Scientist: The target, a DUF2283 domain-containing protein from Adhaeribacter, is: MWVKYNPGWLVALLQEQLPDKVDTIEAAKQCTRGVWEKKNYIYFVSIKNPDLPGSEWQFKENLILEDADRGMVVLDILKDGRIGGIQFVSSEE

The starting nanobody, numbered sequentially along its chain, is: QVQLQESGGGLVQAGGSLRLSCAVSGITEPIPRRYWYRQAPGKQRELVAIITLSMITHYADSAKGRFTISRDNTKNTVYLQMDNLKPEDTAVYYCNAKGGPQDYWGQGTQVTVSS

This is the structural model for those sequences.
Amino acid sequence: MWVKYNPGWLVALLQEQLPDKVDTIEAAKQCTRGVWEKKNYIYFVSIKNPDLPGSEWQFKENLILEDADRGMVVLDILKDGRIGGIQFVSSEE
Amino acid sequence: QVQLQESGGGLVQAGGSLRLSCAVSGITEPIPRRYWYRQAPGKQRELVAIITLSMITHYADSAKGRFTISRDNTKNTVYLQMDNLKPEDTAVYYCNAKGGPQDYWGQGTQVTVSS
């Protein structure tokens, strides 16, 4: 279920396109274990009871990025600054 | 149970306009990402537009400059304003709402653009 993930591509993309998003770059470095939902979404923070009191998943905002190899990707940024998950929009599902 | 309901589709002449709506029922929290997709007969479903909870938008190349996505979080509703419609825009338009584990689809609304 939880598998190793290499966030290096995302860290590099953020440093290139959004260098001022220092907290987000740091959060990306921590995305080293995740769970795949089909081929198009990986989450790094428990998705149980999303946005309810006591849940780890407290959604704040999205960042939309364009990657040369992966196409459009969307980050789910949580209120505590972690990256909750990544959507790969070009992948079907 | 969460349900998405599209409305506003129909038949329109080329050059005309339509406004699609997608309301969500069965949940009170706003869903972070809202999408419009479309699928023409015999083609793969394609992305049209995305709007985030913070109102950041993204458009497919085919929609840029002609379509505008917007949302009203108090009504949990997303809109697609389609202007200068072309016969190539003929498709079933689907709304989709995603946020972490949430992934909900509407049934689709037909848009037909006659020449």
């Amino acid at each position: 279920m939880w598998v190793k993930y290499n966030p290096g591509w995302l860290v590099a993309l953020l440093q290139e396109q959004l260098p001022d998003k220092v907290d987000t770059i740091e959060a990306a470095k921590q995305c080293t274990r995740g769970v795949w939902e089909k081929k198009n979404y990986i989450y790094f923070v428990s998705i149980k009871n999303p946005d309810l009191p006591g849940s780890e998943w407290q959604f704040k905002e999205n960042l939309i990025l364009e990657d040369a190899d992966r196409g459009m990707v969307v980050l789910d940024i949580l209120k505590d600054g972690r990256i909750g998950g990544i959507q790969f929009v070009s992948s079907e599902e | 149970q969460v349900q998405l309901q599209e409305s506003g589709g129909g038949l329109v002449q080329a050059g005309g306009s339509l406004r699609l709506s997608c309301a969500v029922s069965g949940i009170t929290e706003p869903i972070p990402r809202r999408y419009w997709y479309r699928q023409a007969p015999g083609k793969q479903r394609e992305l049209v537009a995305i709007i985030t909870l913070s109102m950041i938008t993204h458009y497919a190349d085919s929609a840029k400059g002609r379509f505008t996505i917007s949302r009203d979080n108090t009504k949990n509703t997303v809109y697609l304003q389609m202007d200068n419609l072309k016969p190539e825009d003929t498709a079933v338009y689907y709304c989709n709402a995603k946020g972490g584990p949430q992934d909900y689809w509407g049934q689709g609304t037909q848009v037909t653009v006659s020449s």

Where do they meet?

Colleague: On target strands bearing Tyr41, Asn62, Ile64, Met72, Asp76 and Gln87, and loops bearing Ile47 and Phe59. All structures and binding changes here are computed, with none confirmed by measurement. Each mutant builds on the incumbent, the best design so far. Mutated residues are the binder's, and their partners the target's.

Scientist: In CDR1, Arg33 salt-bridges Asp76 and hydrogen-bonds Gln87; in CDR2, Ile56 grazes Asn62 and Ile64. Should glutamine in place of Arg33, with tyrosine in place of Ile56, increase affinity?

Colleague: No, a decrease is expected, and no reliable pose emerges. Losing the charge that pairs with Asp76 may be responsible.

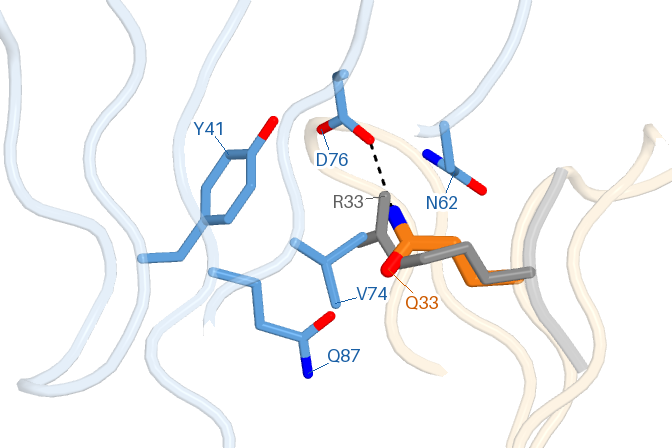
Glutamine in place of Arg33 near target Asp76 and Gln87, with the old side chain gray, the new orange and target residues blue. Here and below, any dashes link polar atoms that lie close in one sampled model; the text goes by what most predictions agree on, which may be fewer bonds.

Scientist: Leu53 in CDR2 rests against Phe59. How would glutamine there change engagement?

Colleague: It strengthens predicted engagement, and this becomes the incumbent. Gln53 only brushes Phe59, so contacts don't explain the gain.

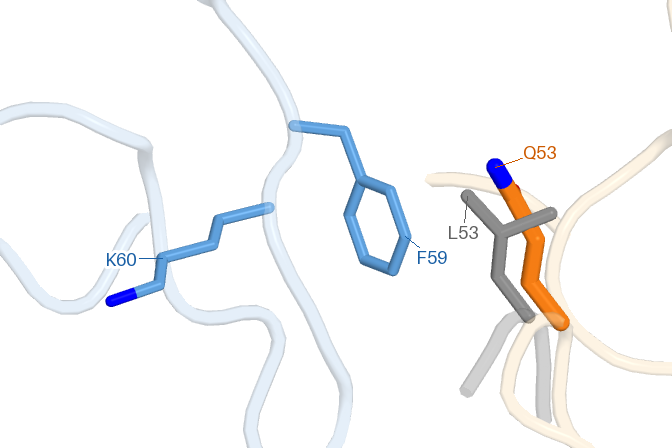
Glutamine in place of Leu53, near target Phe59 and Lys60.

Scientist: With isoleucine in place of the salt-bridging Arg33, and leucine in place of CDR3's Gly100, which skims Tyr41, Trp57 and Asp76, would binding remain the same?

Colleague: No, it is predicted to fall sharply, without a dependable pose. Isoleucine cannot replace arginine's polar bonds, though either mutation could contribute.

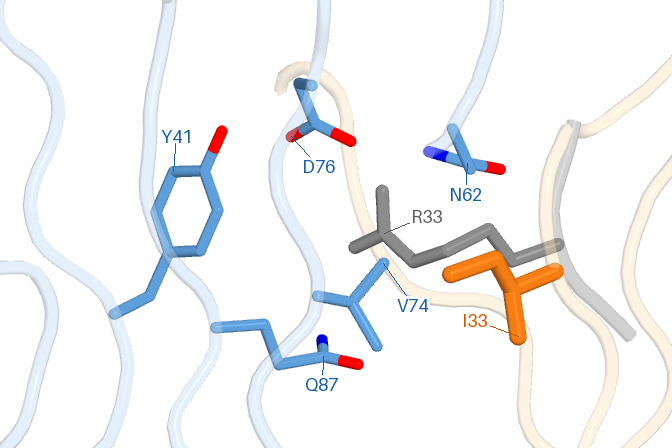
Isoleucine in place of Arg33, near target Asp76 and Gln87.

Scientist: Pro32 lies against Phe59, while Ser54 has no steady partner. Is a mutant with arginine at 32 and aspartate at 54 a stronger binder?

Colleague: Yes, much stronger in prediction, so both stay. The pose shifts: Arg32 salt-bridges Asp76, hydrogen-bonds Tyr41 and meets Trp57. Asp54 lies against Phe59 and bonds to Asn62's backbone. These polar links plausibly outweigh its closeness to negatively charged Glu61.

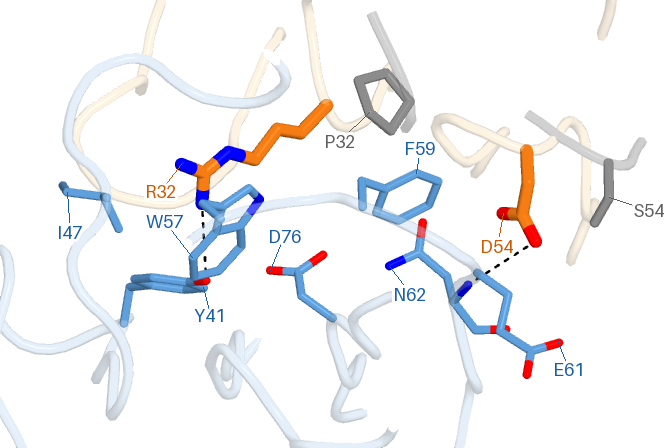
Arginine in place of Pro32 and aspartate in place of Ser54, near target Tyr41, Asn62 and Asp76.

Scientist: Arg33 holds Asp76, Tyr35 touches Val89, Gln53 bonds to Asp51 and Asn62, and Lys98 meets Gln87. What do lysines at 33 and 35, isoleucine at 53 and glutamine at 98 do to affinity?

Colleague: They greatly reduce predicted affinity and leave the pose uncertain. Too many contacts are disturbed to single one out.

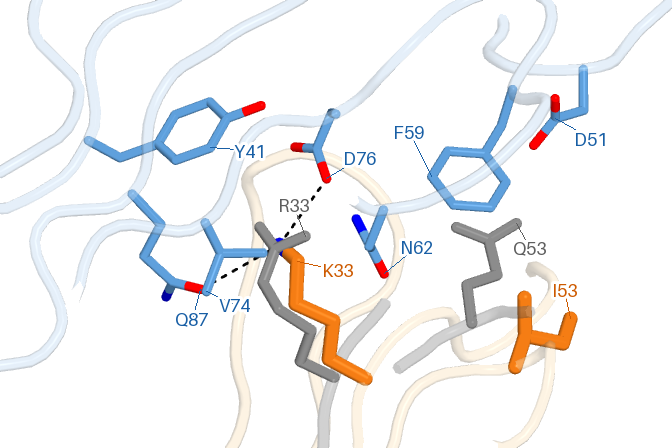
Lysine in place of Arg33 and isoleucine in place of Gln53, near target Asp51, Phe59 and Asp76.

Scientist: Ile31 lacks a steady contact, and Gly100 hardly reaches Tyr41. Is proline in place of Ile31, with leucine in place of Gly100, expected to increase affinity?

Colleague: Yes, an increase is expected, and both carry forward. Pro31 finds no partner, but Leu100 nestles against Tyr41, Ile47, Pro50 and Trp57, while binder Arg32 now pairs with Asp51. Covering that hydrophobic patch probably helps, which points to Arg33 in the earlier loss involving this leucine.

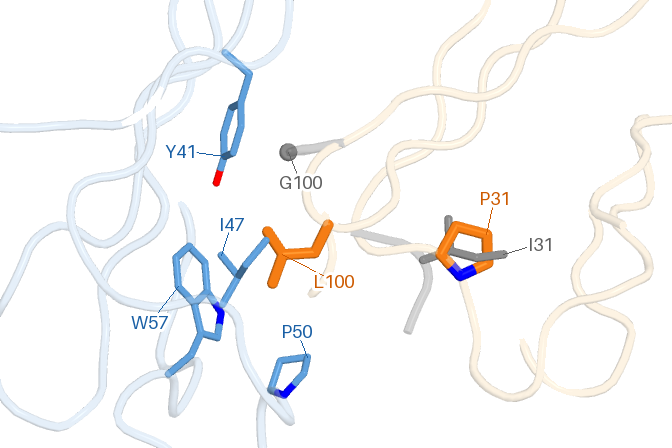
Leucine in place of Gly100 and proline in place of Ile31, with target Tyr41, Ile47, Pro50 and Trp57.

Scientist: His58 leans on Ile64 and Met72, and Lys98 on Tyr41 and Gln87. How would glycine at both positions change engagement?

Colleague: It greatly weakens modelled engagement. Gly58 scarcely reaches its partners, Gly98 loses its own, and binder Tyr37 releases Val89's backbone. Either missing side chain could matter.

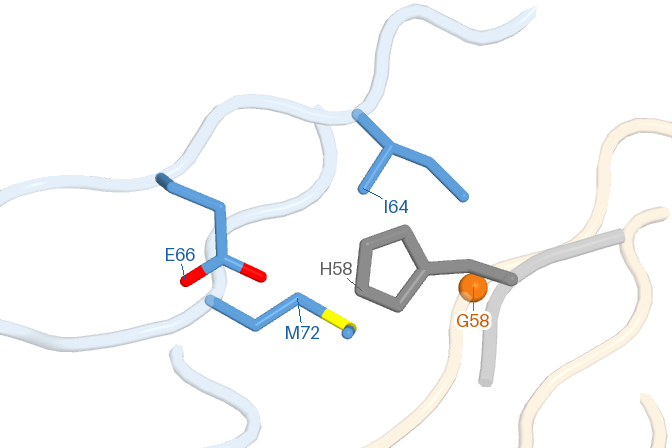
Glycine in place of His58, near target Ile64 and Met72.

Scientist: Ile56 grazes Ile64, and Pro101 touches Glu37, Tyr41, Tyr43 and Ile47. With serine at 56 and leucine at 101, would binding hold steady?

Colleague: No, it is predicted to decrease. Ser56 settles against Ile64, but Leu101 misses both tyrosines and binder Asp103 loses its bond to Asn40. CDR3 may fit less well in this combination.

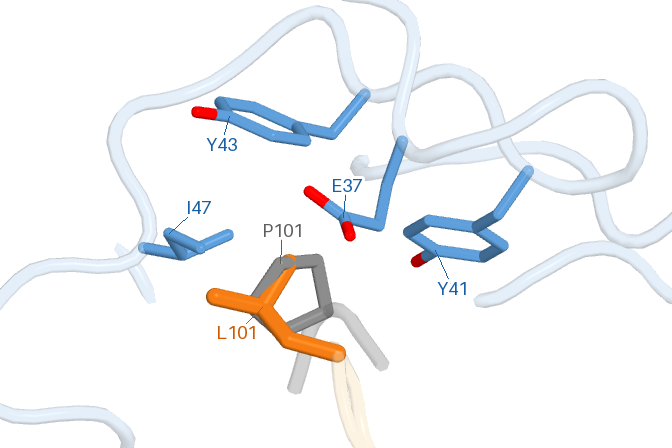
Leucine in place of Pro101, near target Glu37, Tyr41, Tyr43 and Ile47.

Scientist: Asp103 bonds to Asn40 but sits near the like charge of Glu93. Does serine there, again with leucine in place of Pro101, make a stronger binder?

Colleague: No, it is predicted to bind about as well, and the incumbent stays. Leu101 keeps proline's partners this time, and Ser103 bonds to Glu92. Reduced repulsion may offset contacts lost at Val89 and Asn62.

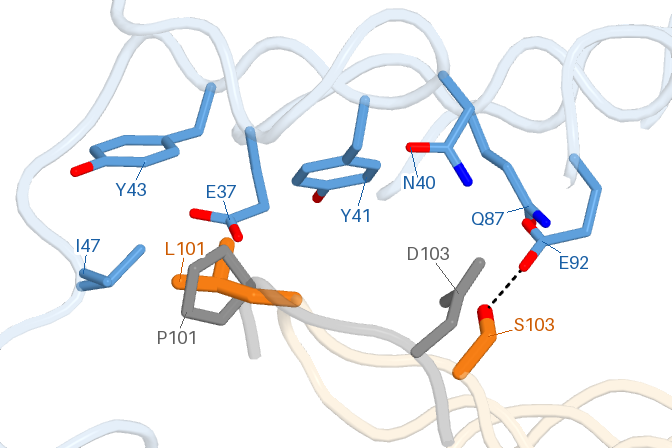
Leucine in place of Pro101 and serine in place of Asp103, near target Tyr41, Ile47 and Glu92.

Scientist: Ile50 touches Met72 and Val89, Asp54 bonds to Asn62, and Leu100 and Pro101 cover Tyr41 and Ile47. What do threonine at 50, glycine at 54, phenylalanine at 100 and alanine at 101 do to affinity?

Colleague: They reduce it steeply in the prediction. The pose moves, Thr50 leaves its hydrophobic partners, Phe100 misses Tyr41 and Ala101 holds nothing. The combined loss of packing is a likely cause.

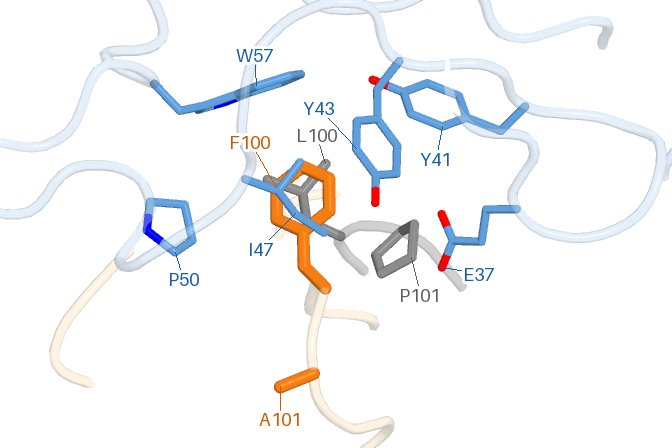
Phenylalanine in place of Leu100 and alanine in place of Pro101, near target Tyr41, Ile47 and Trp57.

Scientist: Arg32 pairs with Asp51, Thr52 touches Asn62 and Ile64, Asn96 skims Glu93, and Pro101 meets Ile47. Should glutamine at 32, lysine at 52, leucine at 96 and arginine at 101 increase affinity?

Colleague: No, a large decrease is expected, with no trustworthy pose. Removing a salt bridge while crowding long, charged side chains into packed positions could explain it.

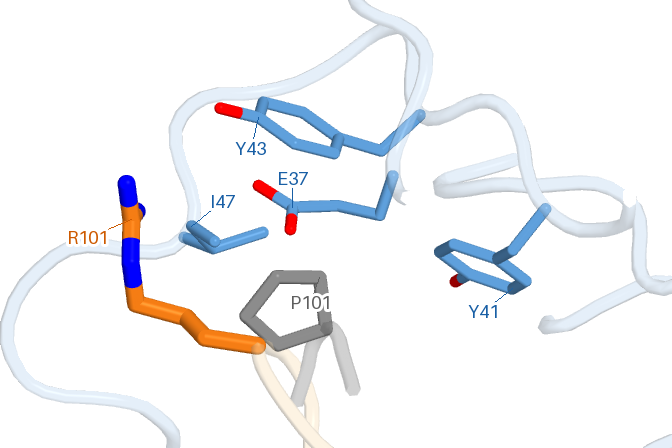
Arginine in place of Pro101, near target Glu37, Tyr41 and Ile47.

Scientist: Met55 has no steady partner, Ile56 grazes Ile64, His58 meets Ile64 and Met72, and Asp103 neighbours Glu93. How would glycines at 55 and 58, with serines at 56 and 103, change engagement?

Colleague: They strengthen predicted engagement, and all four join the incumbent. Ser56 contacts Ile64, Ser103 bonds to Glu93, and binder Thr52 and Asp54 gain bonds to Asn62. A slimmer CDR2 may seat better, with less repulsion in CDR3. Since Gly58 is tolerated here, Lys98 looks the likelier cause of the double-glycine loss.

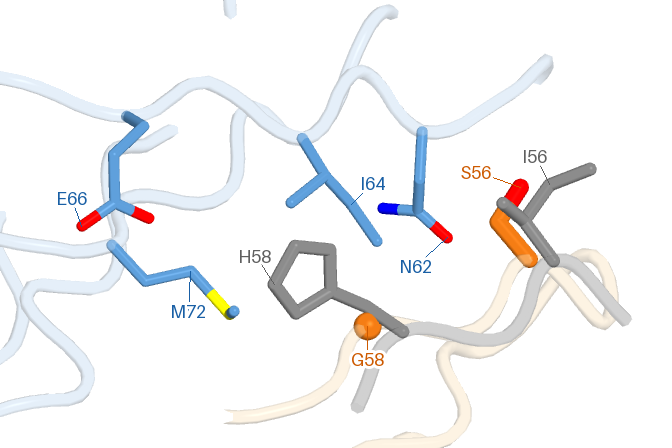
Glycine in place of His58 and serine in place of Ile56, near target Asn62, Ile64 and Met72.

Scientist: Arg32 pairs with Asp51, and Leu100 fills the hydrophobic patch. With glutamine at 32 and valine at 100, would binding stay the same?

Colleague: No, it would drop markedly, by prediction. Gln32 meets Phe59 instead, and Val100 reaches only Ile47 and Trp57. Lost charge and shorter reach may both count.

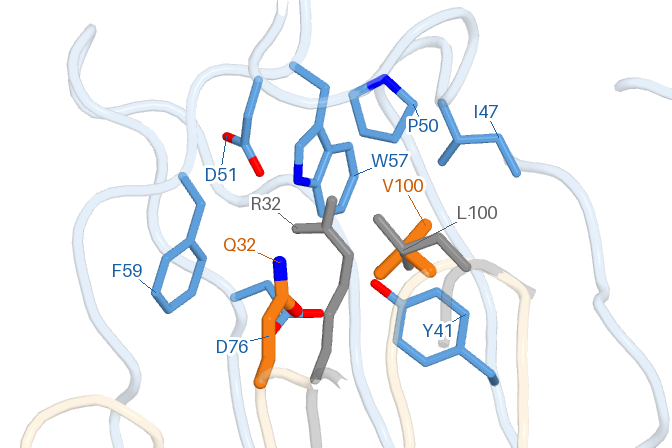
Valine in place of Leu100 and glutamine in place of Arg32, near target Ile47, Asp51 and Trp57.

Scientist: Ser56 touches Ile64, Tyr59 brushes Met72, Lys98 now salt-bridges Glu93, and Leu100 covers the patch. Is a mutant with threonine at 56, isoleucine at 59, tyrosine at 98 and glycine at 100 stronger?

Colleague: No, it is predicted to be far weaker. Positions 56 and 59 keep their contacts, so suspicion falls on Tyr98 losing the salt bridge and Gly100 vacating the patch.

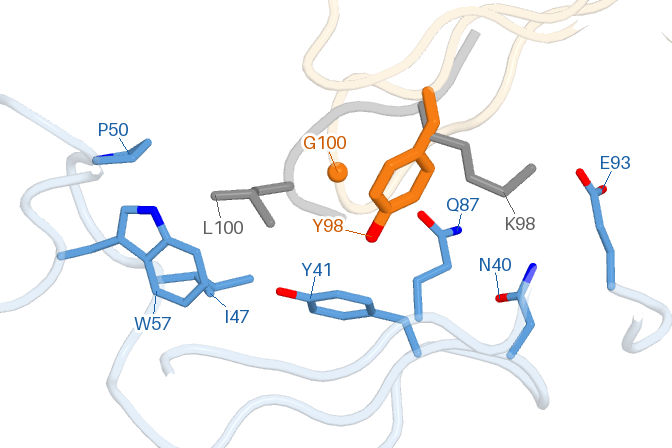
Glycine in place of Leu100 and tyrosine in place of Lys98, near target Tyr41, Trp57 and Glu93.

Scientist: Tyr35 bonds to Gln87 and touches Val89; Gly58 barely reaches Ile64 and Met72. What do glutamate at 35 and histidine at 58 do to affinity?

Colleague: They reduce computed affinity greatly. The pose shifts and His58 regains its packing, but Glu35 only brushes Gln87. Earlier incumbents carried histidine, so trading tyrosine's ring for a negative charge on this acidic face seems more costly.

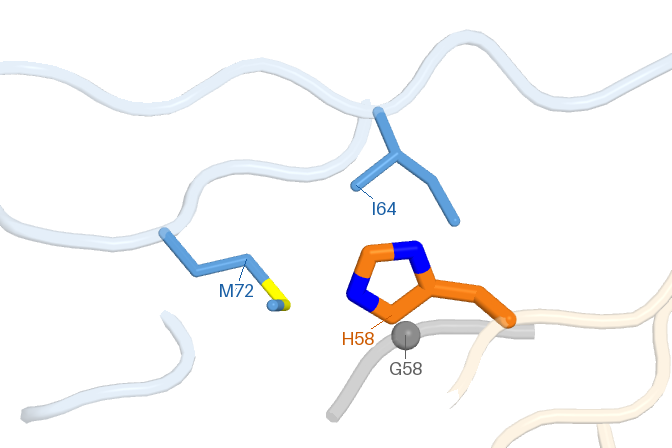
Histidine in place of Gly58, near target Ile64 and Met72.

Scientist: Asp54 bonds to Asn62, and Lys98 pairs with Glu93. Should asparagine at 54 and arginine at 98 increase affinity?

Colleague: No, a large decrease is expected. Asn54 loses the Asn62 bonds, and Arg98 trades Glu93 for Asn40. Even similar side chains apparently miss the geometry needed.

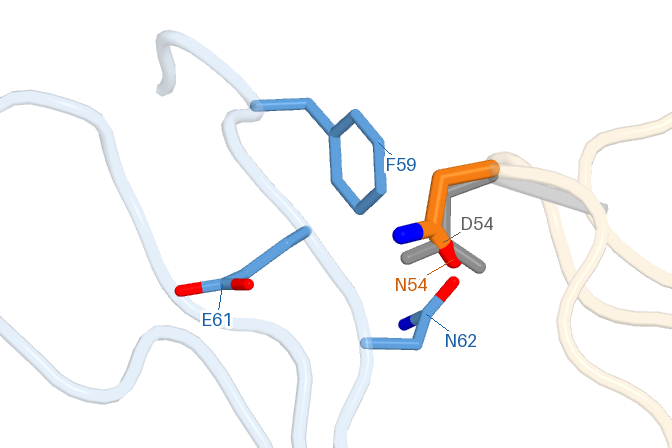
Asparagine in place of Asp54, near target Phe59, Glu61 and Asn62.

Scientist: Leu100 contacts Tyr41, Ile47, Pro50 and Trp57. How would alanine alone change engagement?

Colleague: It severely weakens predicted engagement. Ala100 just grazes Ile47. This lone mutation shows that leucine matters, presumably by burying the patch.

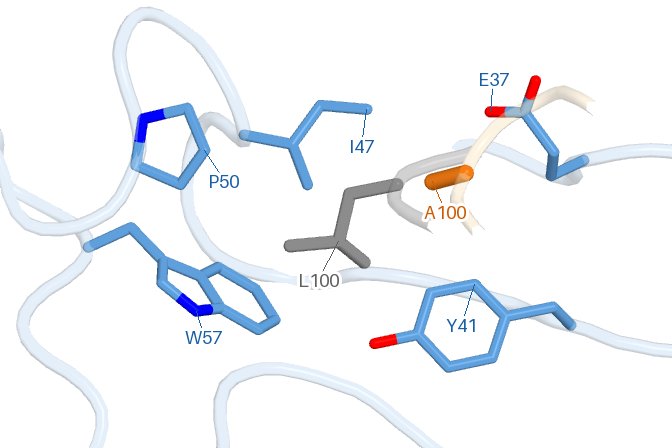
Alanine in place of Leu100, near target Tyr41, Ile47, Pro50 and Trp57.

Scientist: Arg33 holds Asp76 and Gln87, Ile50 touches Val89, Tyr59 brushes Met72, and Leu100 fills the patch. With lysine at 33, methionine at 50, asparagine at 59 and phenylalanine at 100, would binding be unchanged?

Colleague: No, a steep fall is predicted. Lys33 keeps the salt bridge but loses the Gln87 hydrogen bond, Met50 leaves Val89, and Phe100 again misses Tyr41. Charge and hydrophobicity seem insufficient without the shape.

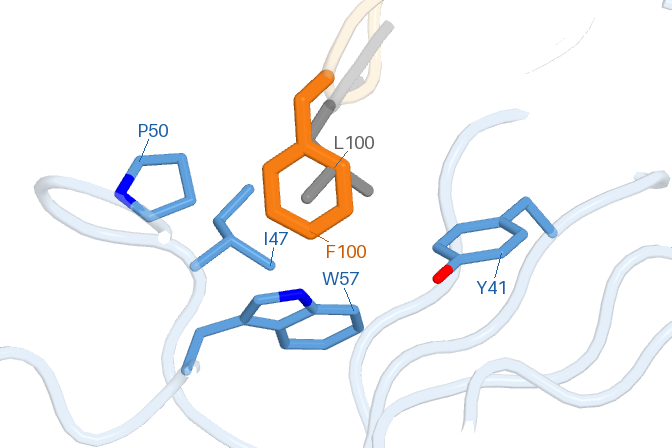
Phenylalanine in place of Leu100, near target Tyr41, Ile47, Pro50 and Trp57.

Scientist: Gly58 skims Ile64 and Met72, and Pro101 touches Glu37 and Ile47. Do asparagine at 58 and tryptophan at 101 make a stronger binder?

Colleague: No, a much weaker one is predicted. Both contact those same partners, but binder Leu100 loses Tyr41 and Arg32 loses Pro50. The bulky tryptophan may displace its neighbours.

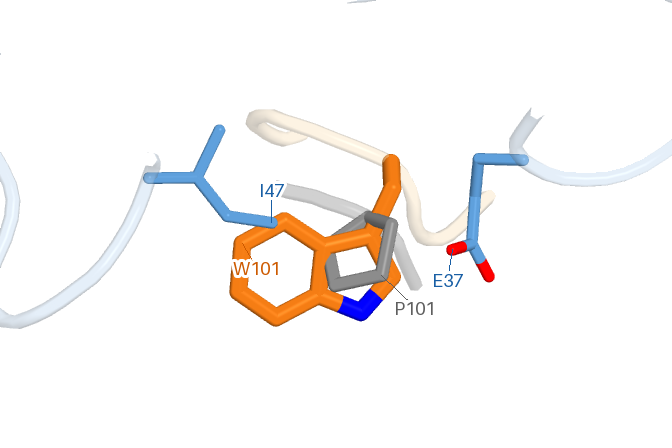
Tryptophan in place of Pro101, near target Glu37 and Ile47.

Scientist: Which design comes out best?

Colleague: The incumbent with Pro31, Arg32, Gln53, Asp54, Gly55, Ser56, Gly58, Leu100 and Ser103. It is predicted to bind far better than the start, with a confidently modelled interface: QVQLQESGGGLVQAGGSLRLSCAVSGITEPPRRRYWYRQAPGKQRELVAIITQDGSTGYADSAKGRFTISRDNTKNTVYLQMDNLKPEDTAVYYCNAKGLPQSYWGQGTQVTVSS

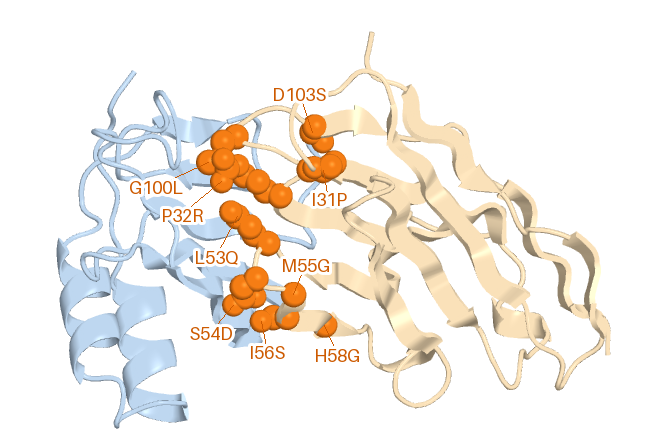
The final complex, with the target pale blue, the binder pale orange and side chains differing from the start as orange spheres.

Scientist: What does this target want from a binder?

Colleague: The predictions favor leucine at binder position 100, covering the target's Tyr41, Ile47, Pro50 and Trp57, with a compact proline beside it. They favor positive partners for the target's acids: Arg32 for Asp51, Arg33 for Asp76 and Lys98 for Glu93. Binder Tyr35 serves Gln87 and Val89, while Thr52, Gln53 and Asp54 hydrogen-bond to Asn62, followed by small residues in CDR2.

They argue against shrinking Leu100, removing those positive charges, putting a charge at 35 or adding great bulk at 101. Only glutamine at 53 and alanine at 100 appear as lone mutations, so the other preferences are inferred from combinations.